# Side-chain swaps in a nanobody against a DUF3467 protein

A loop proline, the second of an adjacent pair, lay at the heart of the site on this DUF3467 domain-containing protein from Micrococcales. The binder was a 117-residue nanobody. All structures and binding effects described here came from computation, not experiment.

Target: MADPTREPARQVPVRFQMELPTELEAGVPAEFANIWHTRTSFIIDFAVPKGPPQMIDDDAGRRAVVNAKVVTRVRIPPQQVFEIARALTQQLDLWEKETGAGRPTPPPPAMPGGPTAG

Starting nanobody: QVQLQESGGGLVQAGGSLRLSCKASGIFVSGYTMTWYRQAPGKERELVALIIQGGYTATVDSVKGRFTISRDNVQNTVYLEMNNLKPEDTAVYYCNARSHLLRVEYWGQGTQVTVSS

Co-folded model of the target and the binder:
């Protein structure tokens, strides 16, 4: 597989060269994320569940709490957000083509607007 | 367009078993908190079981040991295996998909489960 941390070996005025420290090669597993922003930054908190959801059943009703741990927080300048999102979409498209995996297409609608459950 | 379609409901005698299916389209079920709810006549809809990202599950005490939630990511389907059914399990069962990241929630249309004594 091509090493994504190295630009192709051709003559260019500016070459982008990236070091990947050995301790980061495996990456940090994450199952979901929370994305939010301040005036000056976008923050991505990558997280994992800490365990089974906690069930609560009291006078306010039955509900579940998912306890999660942030495994890494990444701070991104707002100007980079569109480019990062675009790169993720492009990589997802390539991955779907290579694996044959893809989001299942919904069947054509048989009836307008299904019932809403509240 | 996201759709959740429940199936597998029906009429069963007390002590019997059913397996409900929730087939999703427009999303990958592995990226959502998938929850089964039920609503008996004249009662509020109540949580029964859930499976979250990463595969952890939980069930409410009243069905613990009898109901099992599971997920098949290849078929993009969530199941509720219901064993040792009791008349109080009679309800319409709904599949729910919720994304904390996208702040969205989707519901299926429900499937009727009726347990006769």
């Amino acid at each position: 597989m091509a090493d994504p941390t190295r630009e192709p070996a051709r003559q260019v005025p500016v070459r982008f060269q990236m070091e990947l420290p050995t301790e980061l090669e495996a990456g940090v597993p994450a199952e979901f994320a929370n994305i939010w922003h301040t005036r000056t930054s976008f923050i991505i908190d990558f997280a994992v569940p800490k365990g089974p959801p906690q069930m609560i059943d009291d006078d306010a009703g039955r509900r579940a709490v998912v306890n999660a741990k942030v495994v890494t927080r990444v701070r991104i300048p707002p100007q980079q957000v569109f480019e990062i999102a675009r790169a993720l979409t492009q990589q997802l498209d390539l991955w779907e083509k290579e694996t044959g995996a893809g989001r299942p297409t919904p069947p054509p609608p048989a009836m307008p607007g299904g019932p809403t459950a509240g | 367009q996201v759709q959740l379609q429940e199936s597998g409901g029906g009429l069963v005698q007390a002590g019997g078993s059913l397996r409900l299916s929730c087939k999703a389209s427009g999303i990958f079920v592995s990226g959502y908190t998938m929850t089964w709810y039920r609503q008996a006549p004249g009662k509020e809809r109540e949580l029964v079981a859930l499976i979250i990202q990463g595969g952890y599950t939980a069930t409410v005490d009243s069905v613990k040991g009898r109901f099992t939630i599971s997920r098949d990511n290849v078929q993009n389907t969530v199941y509720l295996e219901m064993n040792n059914l009791k008349p109080e399990d009679t309800a319409v069962y709904y599949c729910n998909a919720r994304s904390h990241l996208l702040r969205v929630e989707y519901w299926g249309q429900g499937t009727q489960v009726t347990v006769s004594s």

Numbering is sequential along each chain and follows no antibody scheme. That proline, target Pro53, belonged to a stretch from Pro49 to Met55 covered by the binder's CDR2. Binder framework residues Glu46 and Leu47 met target Arg62, CDR1 lay against target Gly102 to Pro104, and CDR3 reached target Asn34 and Ile35.

Every swap was in the binder. Each variant was built on the best design so far, called the reference, and its swaps were carried forward only if it replaced that reference.

1. The first variant combined Gln53→Met and Thr57→His in CDR2 with His100→Phe in CDR3. Gln53 had rested on target Phe32, Thr57 had grazed target Pro52 and Pro53, and His100 had hydrogen-bonded to target Asn34. It was a better predicted binder and became the reference. Met53 stayed on target Phe32, Phe100 packed against that ring and Asn34, and binder Arg103 took up a hydrogen bond to Asn34. Nonpolar cover for the target's aromatic ring plausibly helped, though no swap was tested alone.

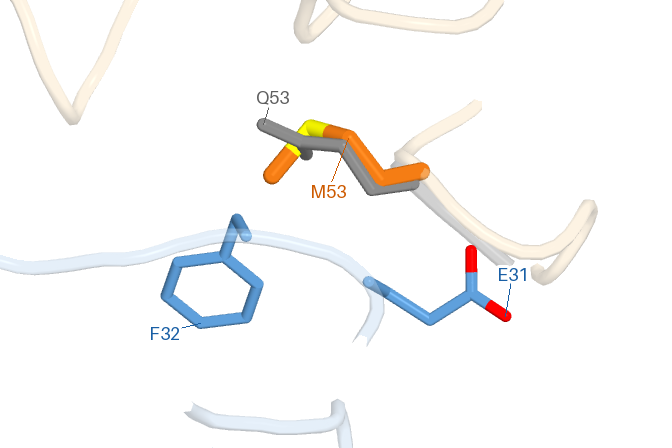
Gln53→Met beside target Glu31 and Phe32, with the old side chain gray, the new one orange and target residues blue. In every panel, a dashed line is a polar contact in that particular model; some don't hold up in repeat predictions, and the text doesn't count them.

2. Leu50→Glu, Met53→Arg, Tyr56→Trp and His57→Asp all fell in CDR2. On the target, Leu50 had covered Pro53, Met55 and Ala64, Met53 had met Phe32, Tyr56 had lain along Pro49 to Pro52, and His57 had brushed the proline pair. Predicted affinity decreased sharply, and no reliable pose emerged. Burying a glutamate on a nonpolar patch may have been one cost.

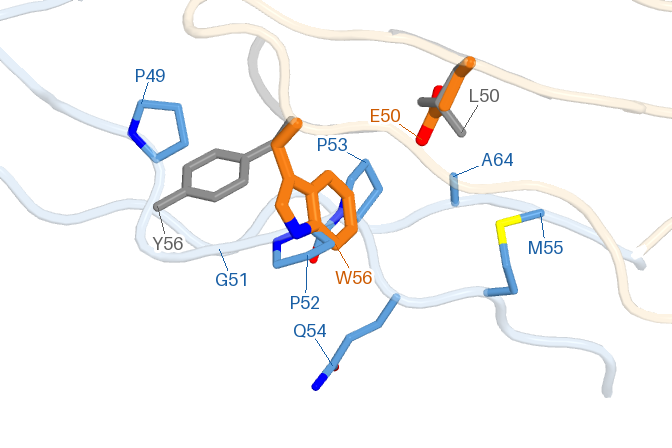
Tyr56→Trp and Leu50→Glu, overlaid on the reference pose, near target Pro49, Pro53 and Met55.

3. Gly54→Phe and Ala58→Asp accompanied Phe100→Arg and Leu101→Phe. Gly54 had skimmed target Glu31 and Ala58 had sat on target Pro53 and Met55, while the CDR3 pair had covered target Phe32, Asn34 and Ile35. The variant underperformed badly in silico and could not be placed with confidence. Two nonpolar contact residues had become charged, which probably made them costly to strip of water.

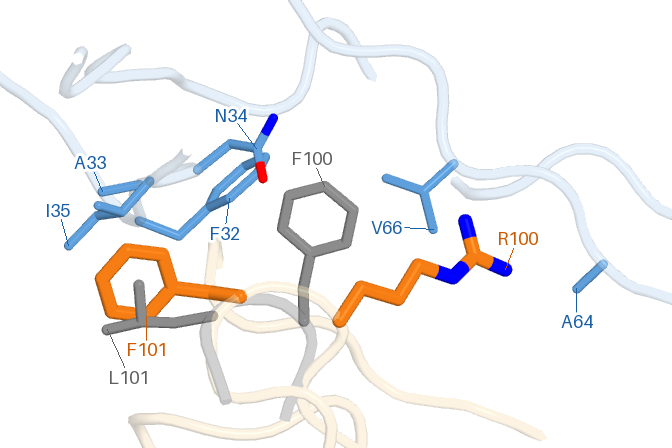
Phe100→Arg and Leu101→Phe, overlaid on the reference pose, near target Phe32, Asn34 and Ile35.

4. Next came Gly26→Met in CDR1, with Leu50→Phe, Ile52→His and Ala58→Lys. Gly26 had lightly touched target Arg103 and Pro104. The others had surrounded target Pro53, with Ile52 also reaching target Pro49 and Val66. The combination was computed to be strongly unfavorable, leaving the binding mode unresolved. Added bulk and polarity around the proline may have spoiled the fit.

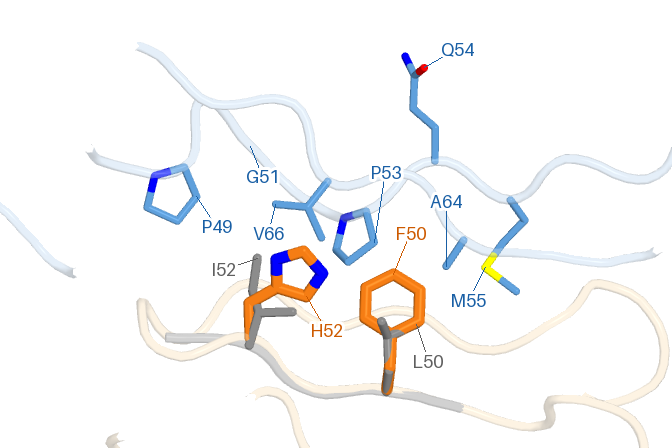
Ile52→His and Leu50→Phe, overlaid on the reference pose, around target Pro49, Pro53 and Val66.

5. Gly26→Glu and Gly54→Asp replaced glycines at the edges of target Pro104 and Glu31, respectively, and Ala58→Thr altered the contact with target Pro53 and Met55. This was a much poorer predicted binder, with no dependable pose. Repulsion between Asp54 and target Glu31 was one possible cause.

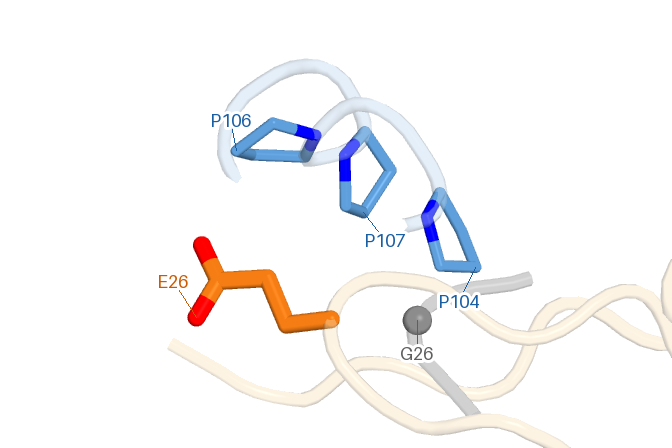
Gly26→Glu near target Pro104, Pro106 and Pro107.

6. Phe28→Thr, Met53→Pro, Ala58→Gly and Phe100→Gln were made together. Phe28, in CDR1, had packed on target Gly102 and Arg103, Met53 and Phe100 on target Phe32, and Ala58 on target Pro53 and Met55. Predicted affinity decreased steeply. The nanobody shifted, Thr28 found no lasting contact, and binder Leu47 and Val60 left target Met55. Neither Pro53 nor Gln100 of the binder held target Phe32, so lost packing across the site was the likely explanation.

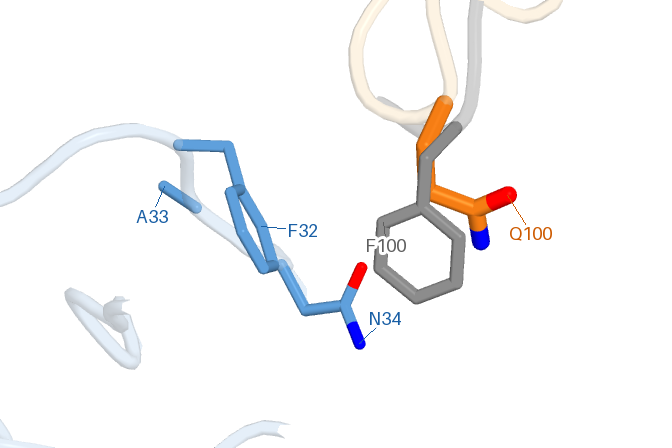
Phe100→Gln beside target Phe32, Ala33 and Asn34.

7. This variant paired Phe28→Thr with His57→Thr, Phe100→Ile and Arg103→Lys. Phe28 had lain on target Gly102 and Arg103, His57 had grazed the target's proline pair, Phe100 had covered target Phe32 and Asn34, and binder Arg103 had bonded to Asn34. The set was predicted to be deleterious. Lys103 preserved the hydrogen bond and Ile100 still met target Phe32, but Thr28 made only glancing contact. Smaller side chains apparently could not replace the broad faces of the rings.

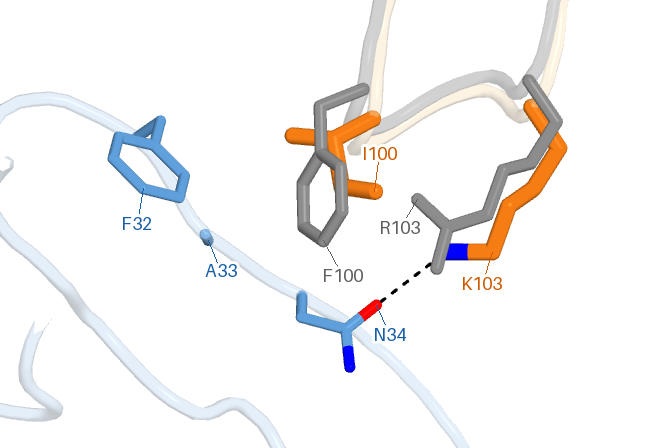
Phe100→Ile and Arg103→Lys next to target Phe32 and Asn34.

8. Gly54→Tyr, Tyr56→His and Arg103→Tyr changed the residues that had bordered target Glu31, lined target Pro49 to Pro52 and hydrogen-bonded to target Asn34, respectively. The variant fell far short of the reference in silico. Without a trustworthy pose the cause stayed uncertain, though histidine offers prolines a smaller, more polar ring than tyrosine.

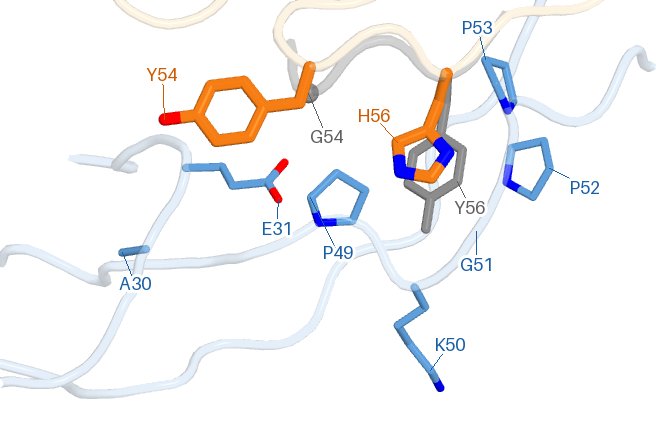
Tyr56→His and Gly54→Tyr near target Glu31 and Pro49 to Pro53.

9. Gly54→Arg and Thr59→Leu in CDR2 were joined by Leu101→Met. Gly54 and Thr59 had only brushed target Glu31 and Met55, respectively, and Leu101 had rested on target Ile35. Predicted affinity increased, making this the reference. Arg54 lay against target Glu31, Met101 packed on target Phe32 and Ala33, and binder Met53 gained target Pro49. Charge complementarity and a flexible nonpolar chain beside the phenylalanine could both have contributed.

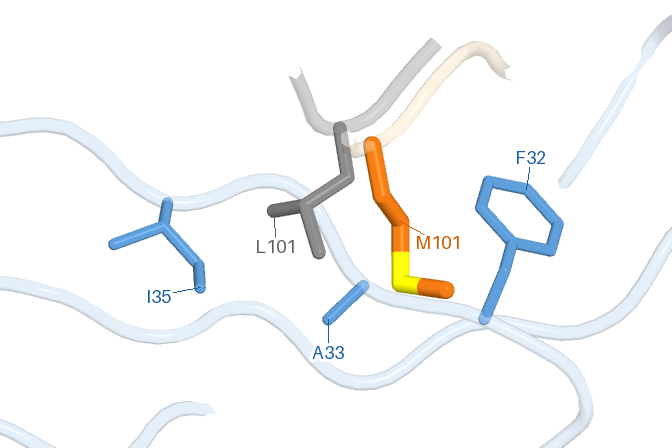
Leu101→Met among target Phe32, Ala33 and Ile35.

10. Arg54→Met, Tyr56→Ser and Leu59→His followed. On the target, Arg54 had contacted Glu31, Tyr56 had spanned Pro49, Gly51 and Pro52, and Leu59 had skirted Met55. The result was a far poorer predicted binder. Met54 still touched target Glu31 but offered no charge, Ser56 scarcely reached the prolines, and binder Met53 lost target Glu31 and Pro49. Removing the ring probably left the loop poorly covered.

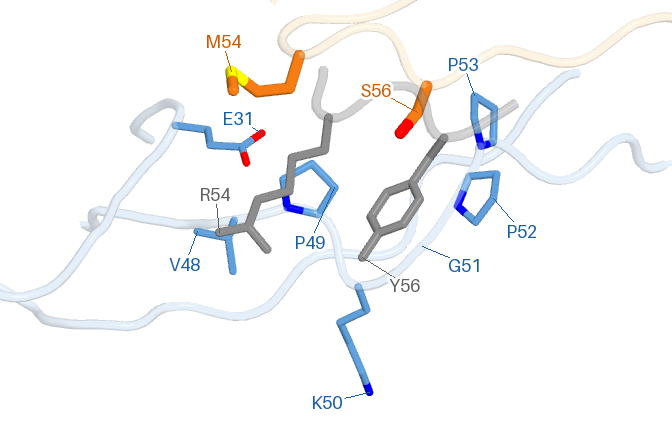
Tyr56→Ser and Arg54→Met beside target Glu31, Pro49 and Pro52.

11. Gly31→Ala and Thr33→Ile, at CDR1 positions with no steady target contact, came with Leu50→Thr and Arg103→Asn. Leu50 had packed on target Pro53 and Ala64, and binder Arg103 had hydrogen-bonded to target Asn34. The variant outperformed the reference in silico and replaced it. Ile33 just reached target Val66, Thr50 kept only target Pro53, and both Asn103 and Phe100 were off target Asn34. These contacts did not explain the gain, although neighboring Ile33 and Thr50 may have fitted well together.

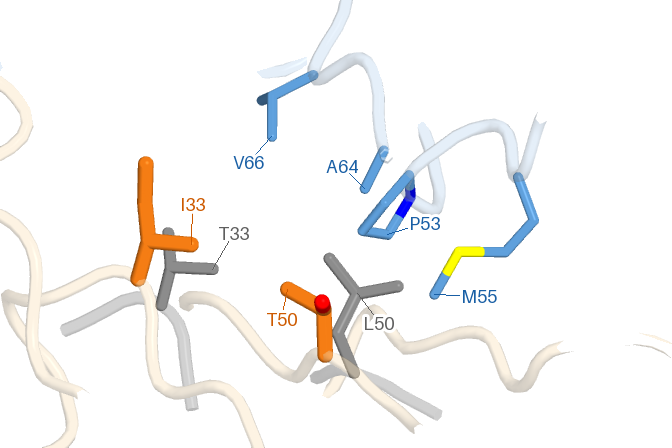
Leu50→Thr and Thr33→Ile near target Pro53, Ala64 and Val66.

12. Thr50→Leu, His57→Thr, Leu59→Thr and Met101→Leu restored starting residues. Thr50 had sat on target Pro53, His57 and Leu59 had lightly touched the target's proline pair and Met55, and Met101 had covered target Phe32 and Ala33. Together the swaps were computed to be highly unfavorable. Leu50 regained target Ala64, but Leu101 moved to target Ile35 and binder Met53 lost target Pro49. Leaving Phe32 may have mattered, though the contacts hardly accounted for so large a drop.

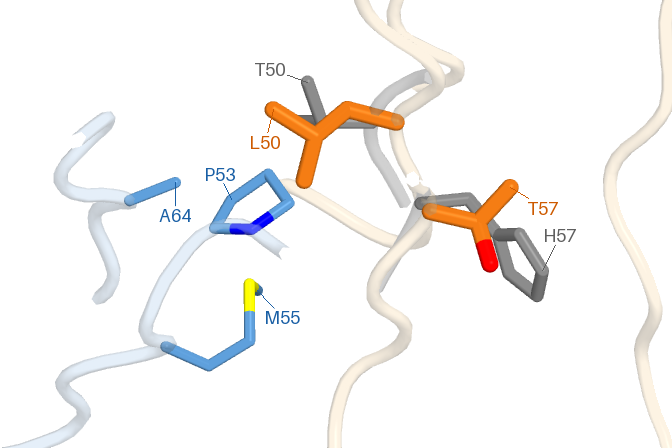
Thr50→Leu and His57→Thr near target Pro53, Met55 and Ala64.

13. Met101→Val, Leu102→Phe and Asn103→Gln were confined to CDR3. Of the old residues, only Met101 had held the target steadily, at Phe32 and Ala33. Predicted affinity decreased. Val101 only grazed that pair, the other two remained unengaged, and binder Arg54 lost its packing on target Glu31. Valine was probably too short.

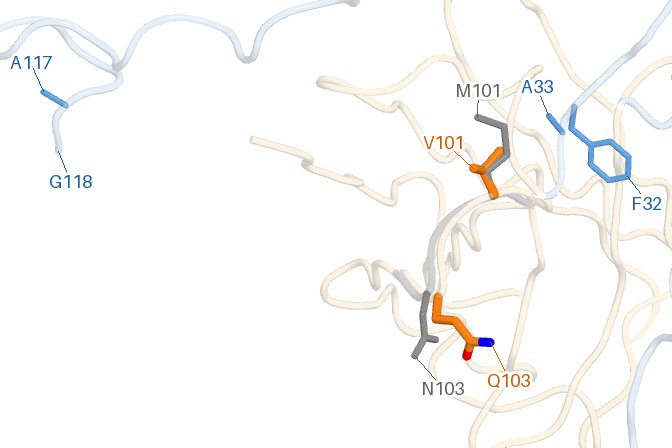
Met101→Val and Asn103→Gln, shown with target Phe32, Ala33, Ala117 and Gly118.

14. Phe28→Asn, Met53→Gly and Phe100→Arg touched all three CDRs. On the target, Phe28 had met Gly102 and Arg103, Met53 had met Glu31 and Pro49, and Phe100 had met Phe32. The swaps were predicted to be severely deleterious. The pose moved, each new residue made only faint contact, and binder Met101 slid from target Phe32 to Ile35. Loss of nonpolar surface again seemed the likeliest cause.

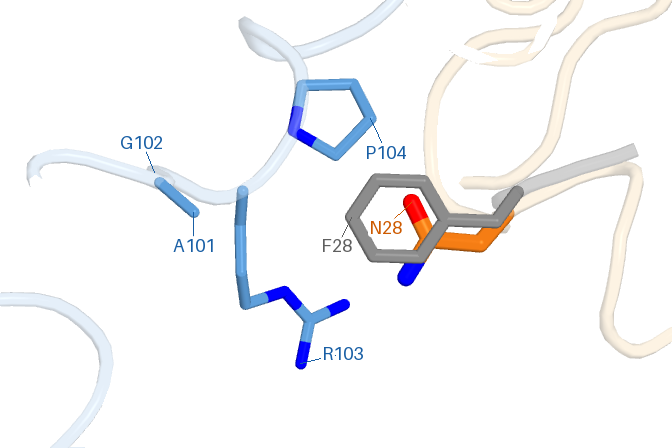
Phe28→Asn beside target Ala101 to Pro104.

15. Gly26→Trp was combined with Thr50→Met, Met101→Gly and Asn103→Met. Gly26 had made a main-chain hydrogen bond to target Pro104, Thr50 had touched target Pro53, Met101 had lain on target Phe32 and Ala33, and Asn103 had been free. The variant underperformed in silico. Trp26 kept the bond and added packing on target Arg103 and Thr105, while Met50 reached target Ala64. However, Gly101 gave up target Phe32 and binder Ile52 lost target Pro49 and Val66, which may have outweighed the additions.

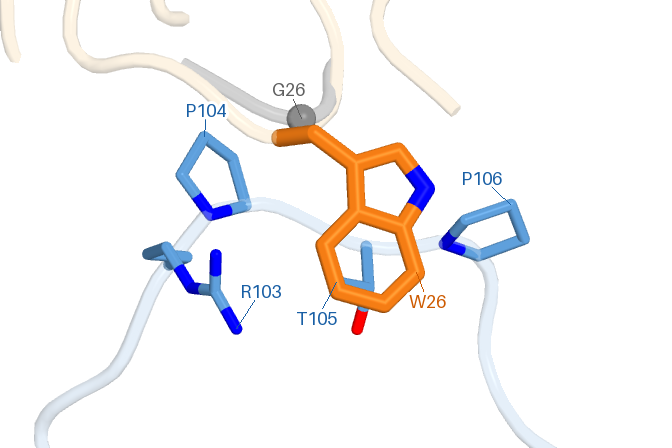
Gly26→Trp against target Arg103 to Pro106.

16. Thr50→Leu, Met101→Leu and Asn103→Arg replaced a contact with target Pro53, a contact with target Phe32 and Ala33, and an unengaged residue. This was a poorer predicted binder. Leu50 added target Ala64, Arg103 bonded again to target Asn34, and Leu101 lay on target Ala33 and Ile35. Recovering Asn34 evidently did not suffice, perhaps because leucine missed Phe32.

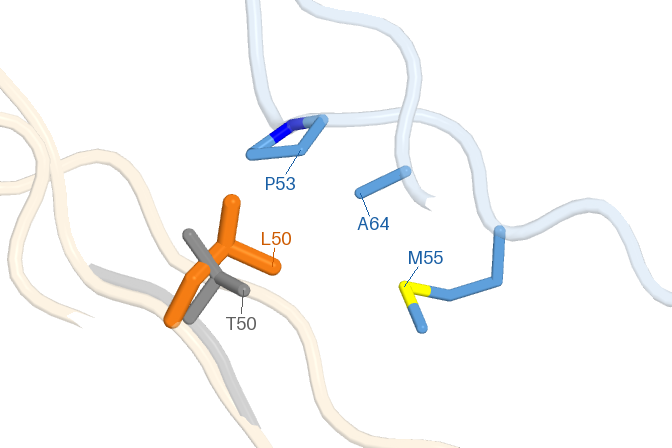
Thr50→Leu facing target Pro53, Met55 and Ala64.

17. Gly26→Leu and Phe28→Tyr changed the CDR1 residues on target Gly102 to Pro104. They came with Tyr56→Ile, on target Pro49, Gly51 and Pro52, and Asn103→Asp, which had no steady partner. Predicted affinity decreased greatly. Leu26 kept the main-chain bond, and Tyr28 added hydrogen bonds to the backbone of target Gly102 and Arg103. Yet Ile56 held only target Pro52, and binder Ile52 lost target Pro53, suggesting that the new bonds could not offset thinner packing on the proline loop.

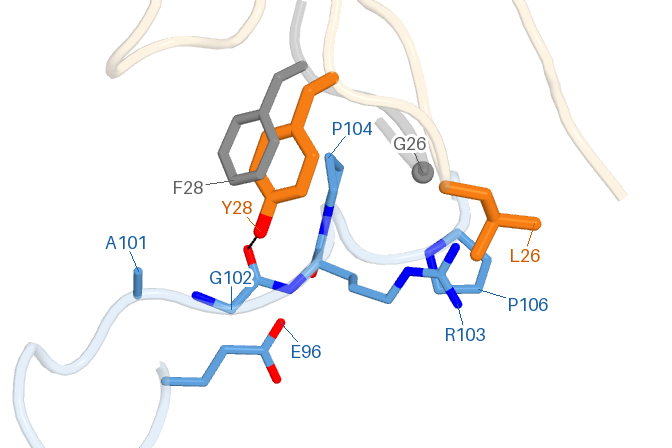
Phe28→Tyr and Gly26→Leu near target Gly102, Arg103 and Pro104.

18. Thr50→Leu, Met53→Pro, Leu59→Thr and Met101→Leu were tried together. On the target, the old residues had respectively met Pro53, bridged Glu31 and Pro49, grazed Met55, and covered Phe32 and Ala33. The outcome was computed to be very unfavorable. Leu50 spread onto target Met55 and Ala64, but the new proline missed target Pro49 and Leu101 missed target Phe32. As in variant 12, a large loss accompanied Thr59, hinting that Leu59 mattered more than its light contact implied.

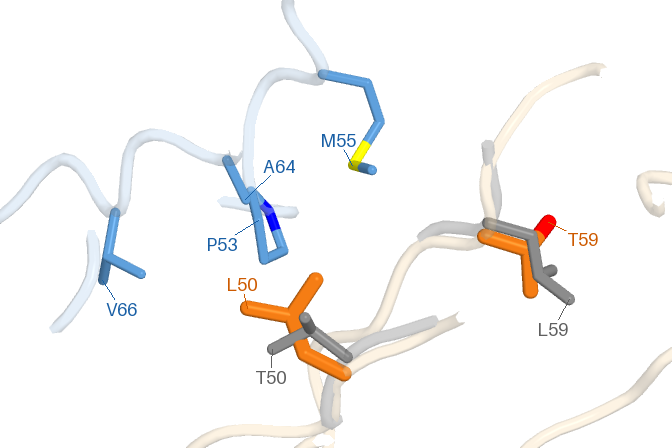
Thr50→Leu and Leu59→Thr near target Pro53, Met55 and Val66.

19. Thr50→Gln, Arg54→Ala and Tyr56→Asp all lay in CDR2. Thr50 had rested on target Pro53, Arg54 had formed a salt bridge with target Glu31, and Tyr56 had covered target Pro49, Gly51 and Pro52. The variant underperformed by a wide margin in silico. Gln50 stayed on the proline and Ala54 touched target Glu31 and Pro49, but binder Met53 lost both of these, and Asp56 no longer reached Pro49. Losing the ion pair and the aromatic cover probably compounded each other.

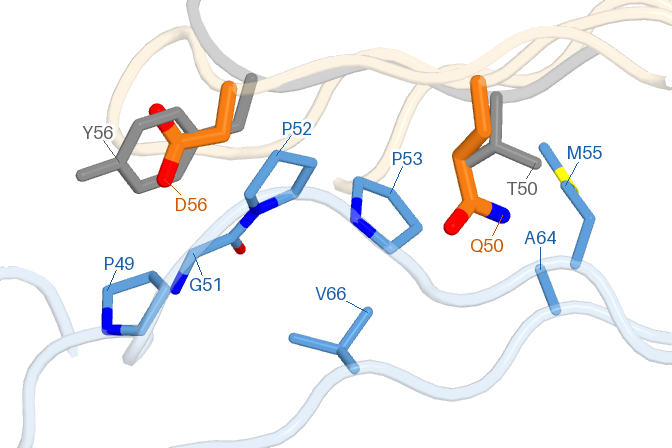
Tyr56→Asp and Thr50→Gln around target Pro49 to Pro53 and Met55.

The best design overall was variant 11, a far better predicted binder than the start, with a confidently modelled interface. It carried Gly31→Ala, Thr33→Ile, Leu50→Thr, Gln53→Met, Gly54→Arg, Thr57→His, Thr59→Leu, His100→Phe, Leu101→Met and Arg103→Asn.

Final nanobody: QVQLQESGGGLVQAGGSLRLSCKASGIFVSAYIMTWYRQAPGKERELVATIIMRGYHALVDSVKGRFTISRDNVQNTVYLEMNNLKPEDTAVYYCNARSFMLNVEYWGQGTQVTVSS

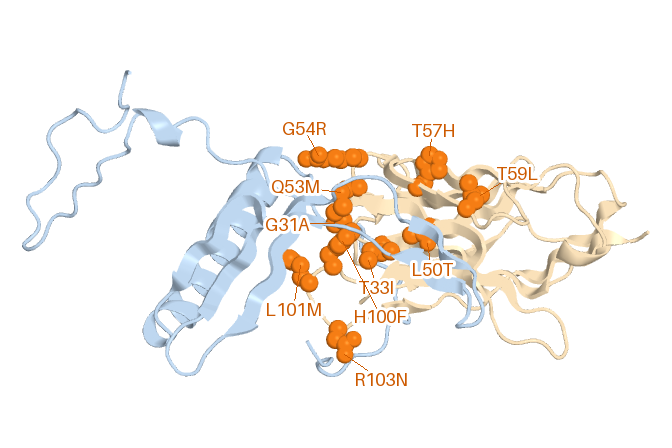
The final complex, with the target pale blue, the binder pale orange and side chains that differ from the start as orange spheres.

Since swaps always came in groups, the preferences of single positions remained inferences. Over the target's Pro49 to Met55 stretch, the predictions favored close, largely nonpolar packing from binder Ile52, Met53, Tyr56 and a small Ala58, with Thr50 alongside Ile33. Every variant that replaced Tyr56 or Ala58 was a much poorer predicted binder. At target Phe32 they favored an aromatic residue at binder position 100 and a long, flexible methionine at 101, and at target Glu31 a positive charge at binder position 54. Against target Gly102 to Pro104, binder Gly26 and Phe28 were never bettered. Framework Glu46 and Leu47 held target Arg62 in the final model but were not varied.

The predictions disfavored charges on the nonpolar patch around target Pro53, shrinking the binder's aromatic contacts, and trading packing on target Phe32 for Ile35. A hydrogen bond to target Asn34 appeared dispensable.